The target is a CdiI immunity protein domain-containing protein from Sphingomonas.

Target sequence: MTHSLTSTEQVLGGYLHQDWPGEFSTVDAAVAAMINAEPRSLREAAVSEIDALLARETDEARLRTILTDEAGCYYNPASEGSSYRDWLSGLVVRLAR

Starting nanobody, numbered sequentially along the chain: QVQLVESGGGLVQAGGSLRLSCAASRSDVNIRLMGWYRQAPGKQRELVADILDTGSTYYADSVKGRFTIARDNAKNTAYLQMNSLKPEDTAVYYCNAGEGTGPEEDLWGQGTQVTVSS

Computed backbone of the complex, before any changes:
């Protein structure tokens, strides 16, 4: 069954998976690898999904749960002093490029 | 056809500020992504800042905390406030509008020179 973050899972889950620090030295390296490998149409679909998520969810704990459980994203922006909202807002701009 | 026109460049001492503007020739089209790139002599063009029509922004690490991008969607105009300028910021600054599926389909301005003297 399709969930609301299907495309987001495809661009994040394979890169920011549970063992991502063993594959990528930084979150920015993982995102750069994803942008270099994934088609623009998929990245644009993820932008739409994330924009909708940010419009409907204001609670950081909910965003953490959703990103982990529905998008397979195991990076926690708090590890670098950021919030999910701030990190996702910057991410969608990178993905739209 | 949409054209982008930059303005606001010039010569400024280190520590100073400049405000760049980028106006699209038409306000009746939706421009999803606007931003600035810069190119210094002998270097590749690099992204400085981007802003979506939703207001979301992204900055290069080298300018975070010093530069601020904003836009007026009604005018299809983007603004780059550049504070605490350094000689390393010296470059030609190009406005970009992300309309297509890659850099070759983007709209580019003609560029405006920013020179920061030490």
């Amino acid at each position: 069954m399709t969930h609301s973050l299907t495309s987001t899972e495809q661009v994040l889950g394979g890169y920011l998976h549970q063992d991502w620090p063993g594959e990528f030295s930084t979150v920015d390296a993982a995102v750069a690898a994803m942008i270099n490998a994934e088609p623009r149409s998929l990245r644009e679909a993820a932008v739409s999904e994330i924009d909708a998520l940010l419009a409907r969810e204001t609670d950081e704990a909910r965003l953490r749960t959703i990103l982990t459980d529905e998008a397979g994203c195991y990076y926690n922006p708090a590890s670098e002093g950021s919030s999910y909202r701030d990190w996702l807002s910057g991410l969608v701009v990178r993905l739209a490029r | 056809q949409v054209q982008l026109v930059e303005s606001g460049g010039g010569l400024v001492q280190a520590g100073g500020s400049l405000r760049l503007s980028c106006a699209a020739s038409r306000s009746d089209v939706n421009i999803r992504l606007m931003g600035w790139y810069r190119q210094a002599p002998g270097k590749q063009r690099e992204l400085v800042a981007d802003i979506l029509d939703t207001g979301s922004t992204y900055y290069a690490d080298s300018v975070k905390g010093r530069f601020t991008i904003a836009r007026d969607n009604a005018k299809n105009t983007a603004y780059l406030q550049m504070n605490s300028l350094k000689p390393e910021d010296t470059a030609v600054y190009y406005c970009n509008a992300g309309e297509g599926t890659g850099p070759e389909e983007d709209l580019w301005g003609q560029g405006t020179q920013v020179t920061v003297s030490s």

All structures and effects described here are computed, not measured, and each effect rests on a prediction model's assessment of the interface.

With the starting nanobody as the template, mutant L52G has greatly diminished predicted affinity. The binder's Leu52, in CDR2, packs against Val92 and Val93 on a target helix, and with glycine there the model cannot place the nanobody reliably. Removing the side chain probably leaves this hydrophobic patch uncovered.

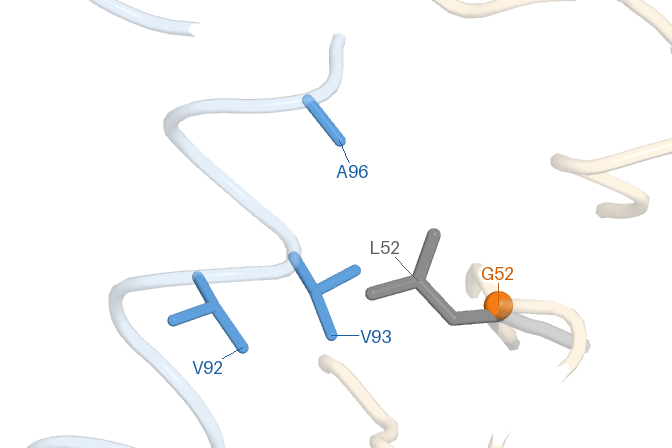
L52G overlaid on the template's pose near target Val92, Val93 and Ala96, with the old side chain gray, the new one orange and target residues blue. Throughout, dashed lines are the polar contacts of just the one model drawn; the text counts only contacts that most of the models share.

Modelling L33P suggests poorer binding. The binder's Leu33, in CDR1, lies against Arg97, the last residue of the target sequence, whereas the mutant has no dependable binding mode. Proline offers less reach and restricts the backbone, and either could account for the loss. The template is unchanged.

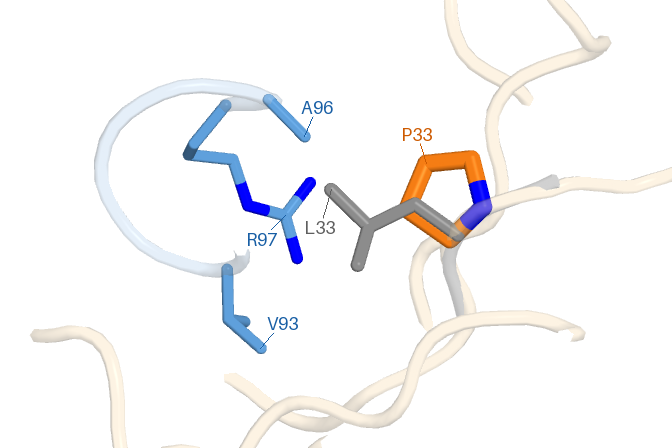
L33P overlaid on the template's pose, with target Val93, Ala96 and Arg97.

The G102S/D106P mutant, modelled with the target, seems about equal to the template. In CDR3, Ser102 loses the glycine's marginal contact with target Arg40, and Pro106 gives up the aspartate's salt bridge to target Arg97. Meanwhile the binder's Leu52 picks up target Ala96. The bridge appears dispensable, or else its loss is offset. Neither substitution is kept.

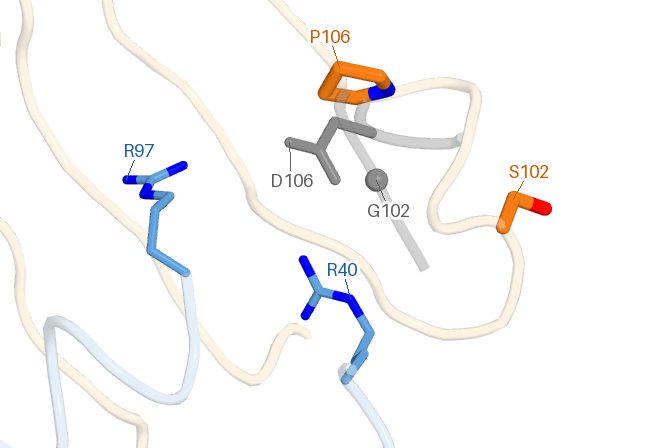
G102S/D106P, with target Arg40 and Arg97.

Relative to the template, S56R/Y58W strengthens the predicted association. Ser56 in CDR2 only grazes the target, but arginine reaches a salt bridge with target Asp51, hydrogen-bonds to Ser89 and packs against Leu54 and Val92. Its long stem and charged tip suit a hydrophobic patch edged by an acid. The binder's Trp58 keeps the tyrosine's packing on target Val93 and Arg94, though here not on Gly90. The new contacts point to Arg56, but neither substitution is tested alone. This mutant becomes the template.

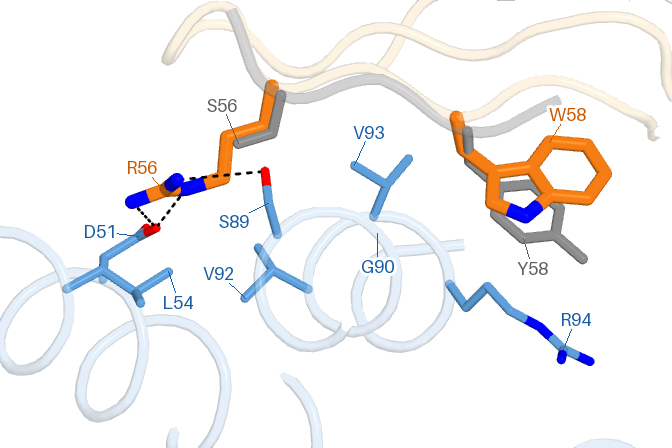
S56R/Y58W, with target Asp51, Leu54, Ser89, Gly90, Val92, Val93 and Arg94.

Mutant R56A/T101I gives a predicted loss of affinity. Alanine forfeits the arginine's salt bridge, hydrogen bond and packing, and merely brushes target Ser89 and Val93. In CDR3, Ile101 is as peripheral to target Arg40 as the threonine it replaces. Position 56 is therefore the likelier cause, and the template keeps its arginine.

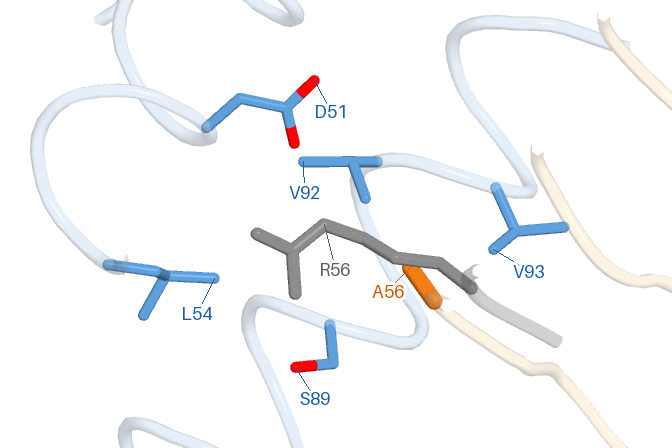
R56A, with target Asp51, Leu54, Ser89, Val92 and Val93.

The G35W/R56A change seems to hurt predicted binding severely, and the complex no longer settles into a credible arrangement. Besides removing the Arg56 contacts, it puts a large ring at the binder's Gly35, a CDR1 residue just within reach of target Arg97. The previous mutant also carries R56A and fares less badly, so tryptophan probably adds damage of its own, perhaps by crowding.

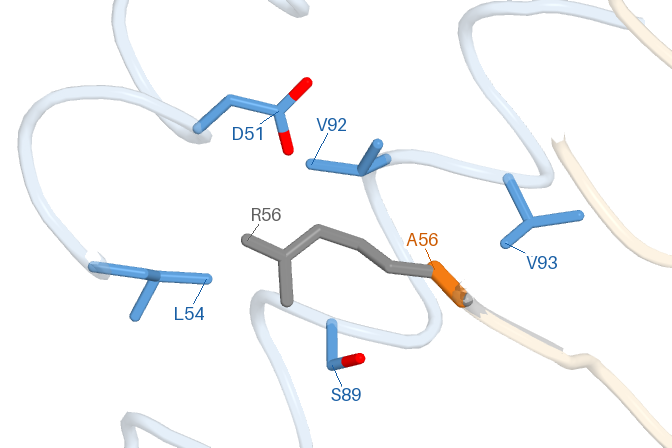
R56A overlaid on the template's pose, with target Asp51, Leu54, Ser89, Val92 and Val93.

For G35D, predicted affinity falls far below the template's. An aspartate might in principle pair with target Arg97, but the glycine's faint contact gives way to a complex that cannot be modelled with confidence. Both substitutions tried at binder position 35 add bulk, which suggests that there is little room for a side chain.

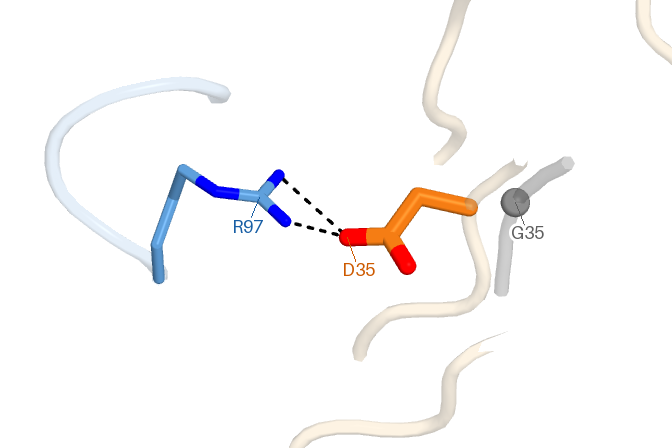
G35D, with target Arg97.

Evaluating W58D/G100N points to poorer predicted binding. The binder's Asp58 still meets target Val93 and forms a salt bridge to Arg97, but loses the tryptophan's packing on Arg94. In CDR3, Asn100 lacks the glycine's backbone hydrogen bond to target Arg40. Elsewhere, the binder's Asn96 and Asp106 let go of target Arg97, while its Arg32 gains hydrogen bonds to target Ser48 and the Glu44 backbone, and its Leu33 reaches target Ala96. The new contacts apparently do not repay the losses, though the two substitutions cannot be separated. The template stands.

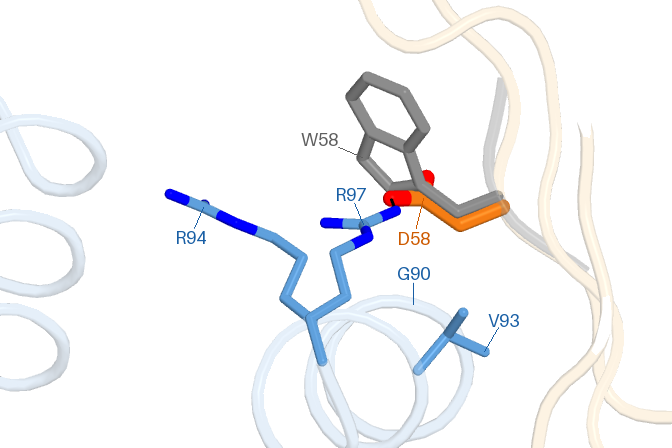
W58D, with target Gly90, Val93, Arg94 and Arg97.

The D50T mutant appears in the model to be a much weaker binder. Asp50, in CDR2, packs against target Val93 and forms a salt bridge with Arg97, and with threonine the docking becomes uncertain. Because threonine is similar in size but neutral, the missing charge is the likely cause.

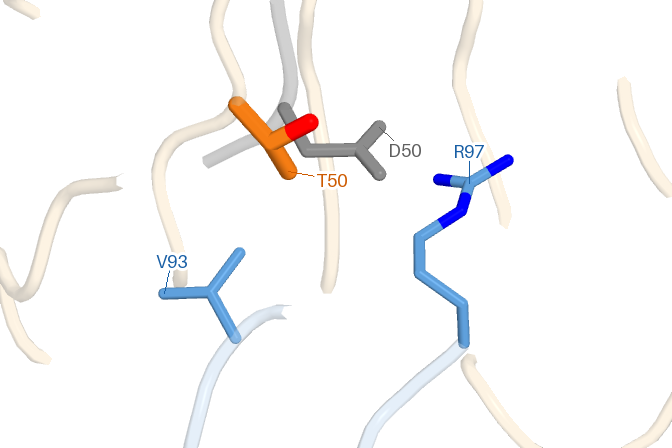
D50T, with target Val93 and Arg97.

Compared with the template, L52Y/T101S sharply weakens the predicted association and leaves no well-defined complex. The binder's Leu52 fits against target Val92, Val93 and Ala96, while its Thr101 hardly reaches target Arg40. Suspicion thus falls on the tyrosine, although it is not isolated. Taken with L52G, this suggests a site that needs filling but cannot take a large ring.

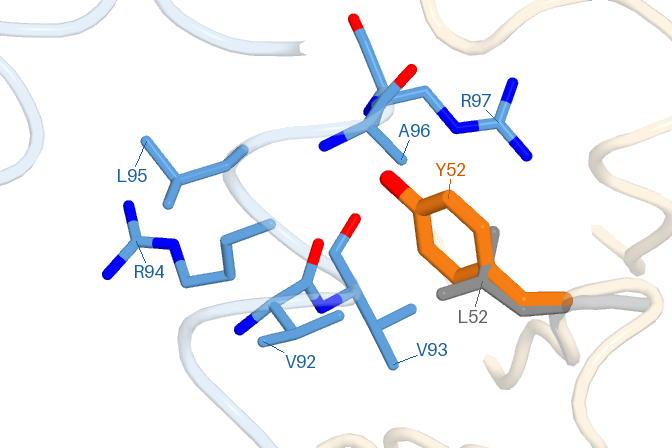
L52Y overlaid on the template's pose, with target residues Val92 through Arg97.

Mutant D50Y brings a large predicted loss of affinity. As with threonine, the model finds no convincing placement to replace the one in which the binder's Asp50 meets target Val93 and Arg97. A small and a large neutral residue fare alike, which supports the inference that the carboxylate matters.

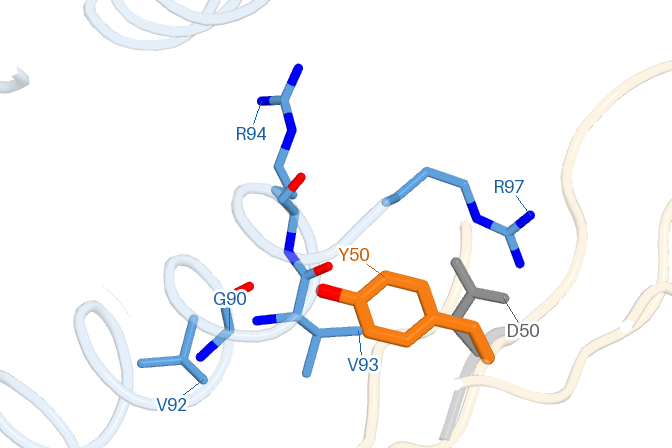
D50Y overlaid on the template's pose, with target Gly90, Val92, Val93, Arg94 and Arg97.

The E99P change seems to help predicted binding greatly. Glu99, in CDR3, has no consistent contact with the target, and proline only skims target Arg40 and Ala96, so the contacts do not explain the gain. Proline may hold the loop in a favorable shape, or removing the acid may itself help. This mutant becomes the template.

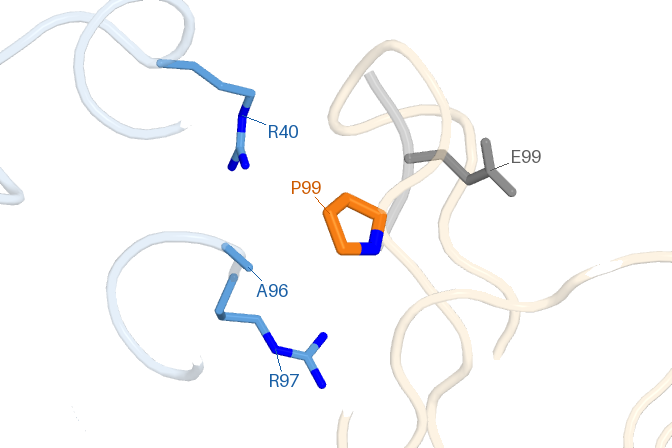
E99P, with target Arg40, Ala96 and Arg97.

Predicted affinity for R56E drops far below that of the new template, and the nanobody's position becomes unreliable. The binder's Arg56 pairs with target Asp51, hydrogen-bonds to Ser89 and packs against Leu54, Ser89 and Val92. Glutamate is shorter and would set a negative charge near that aspartate, plausibly turning attraction into repulsion.

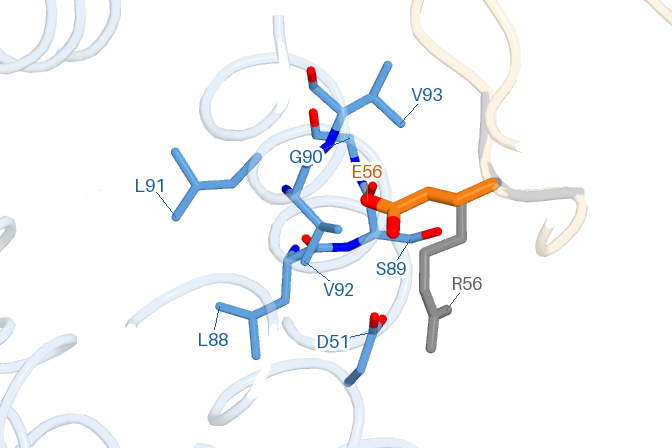
R56E overlaid on the template's pose, with target Asp51 and Leu88 through Val93.

Modelling G98K/G102N suggests better binding. Neither CDR3 glycine holds a steady contact in the template, and Asn102 makes none either. The binder's Lys98 packs against target Arg97, although its charge lies close to both that residue and target Arg40. The binder's framework Leu47 also gains packing on target Arg97, and its Thr101 on target Glu44. The added packing may outweigh the repulsion, but the credit belongs to the pair. Both substitutions join the template.

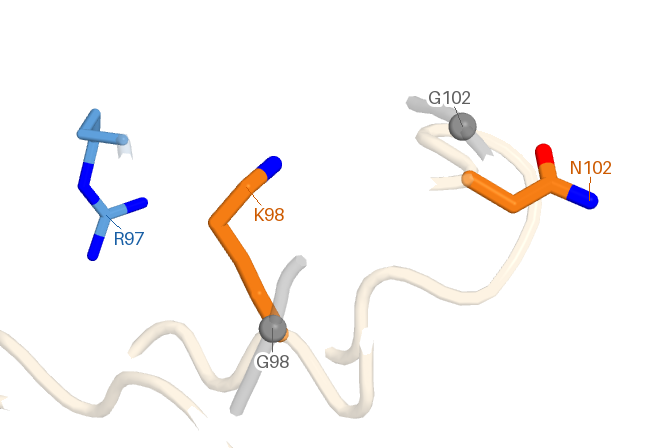
G98K/G102N, with target Arg97.

The R32H/T57M mutant, modelled in the complex, looks like a weaker binder. Arg32, in CDR1, forms a salt bridge with target Glu44, whereas the shorter, mostly neutral histidine only grazes target Ala96. In CDR2, Met57 stays at the fringe of target Ser89, Gly90 and Val93, just as threonine does. The lost bridge is the more likely explanation, and neither substitution is kept.

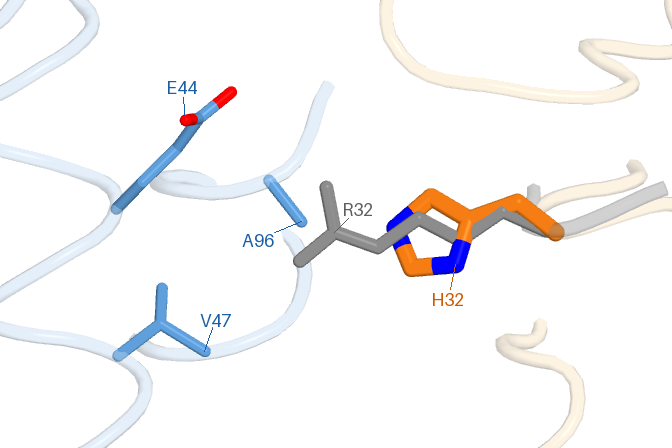
R32H, with target Glu44, Val47 and Ala96.

Against the template, R56M/T101K weakens the predicted association. The binder's Met56 preserves packing on target Ser89 and Val92 but loses the salt bridge to Asp51 and the hydrogen bond to Ser89. Its Lys101 drops the threonine's packing on target Glu44 and forms no salt bridge in return. Packing alone seems insufficient at position 56, although either substitution may contribute.

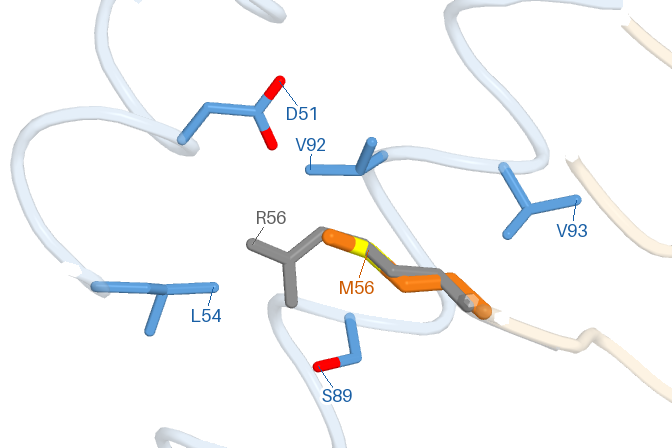
R56M, with target Asp51, Leu54, Ser89, Val92 and Val93.

Mutant R56H shows a large predicted loss of affinity. Histidine hydrogen-bonds to target Asp51 and Ser89 and still packs on the serine, but it lacks the salt bridge and the packing on Val92. The binder's Thr101 also parts from target Glu44. Hydrogen bonds apparently cannot replace the arginine's charge and reach, though the contacts do not explain why this loss is steeper than those of the alanine and methionine double mutants.

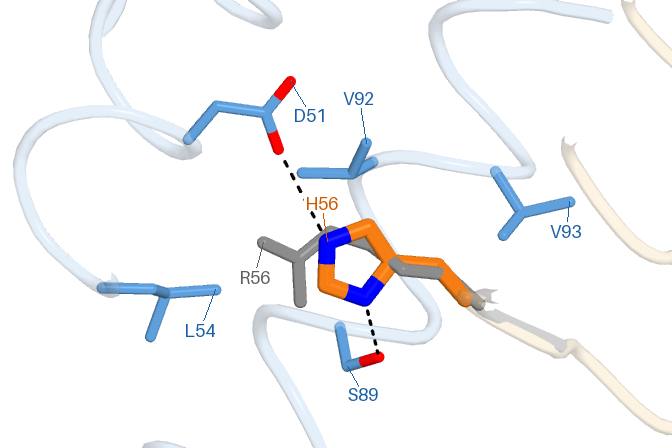
R56H, with target Asp51, Leu54, Ser89, Val92 and Val93.

The best design overall is S56R/Y58W/G98K/E99P/G102N. It has a confidently modelled interface and is predicted to bind far better than the starting nanobody.

Final sequence: QVQLVESGGGLVQAGGSLRLSCAASRSDVNIRLMGWYRQAPGKQRELVADILDTGRTWYADSVKGRFTIARDNAKNTAYLQMNSLKPEDTAVYYCNAKPGTNPEEDLWGQGTQVTVSS

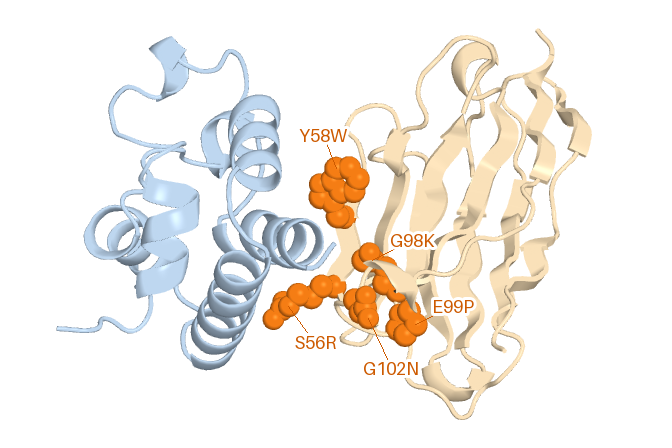
The whole final complex, with the target pale blue, the binder pale orange and side chains that differ from the start as orange spheres.

The predictions favor a binder that covers the target's helical patch at Val92, Val93 and Ala96 and surrounds the adjacent Arg97. On the patch, they favor a medium aliphatic side chain at binder position 52, here leucine, and an aromatic at 58 lying across target Gly90, Val93 and Arg94. Target Arg97 is best met by an acid at binder position 50 and by room at 35, where glycine is preferred. The binder's Leu33, Tyr37, Leu47 and Lys98 pack around that arginine, and its Tyr37 and Asn96 supply hydrogen bonds.

The target's acids call for long, positive side chains: arginine at binder position 56 for Asp51, where it also engages Ser89 and Val92, and probably arginine at 32 for Glu44. In CDR3, the predictions favor proline at 99 despite its scant contact, along with the Lys98 and Asn102 pair. They argue against shrinking or enlarging the binder's Leu52, putting proline at 33, filling position 35, neutralizing Asp50 or replacing Arg56, and more tentatively against an acid at 58. An extra salt bridge to target Arg97 is no guarantee of better predicted binding when it comes at the expense of other contacts.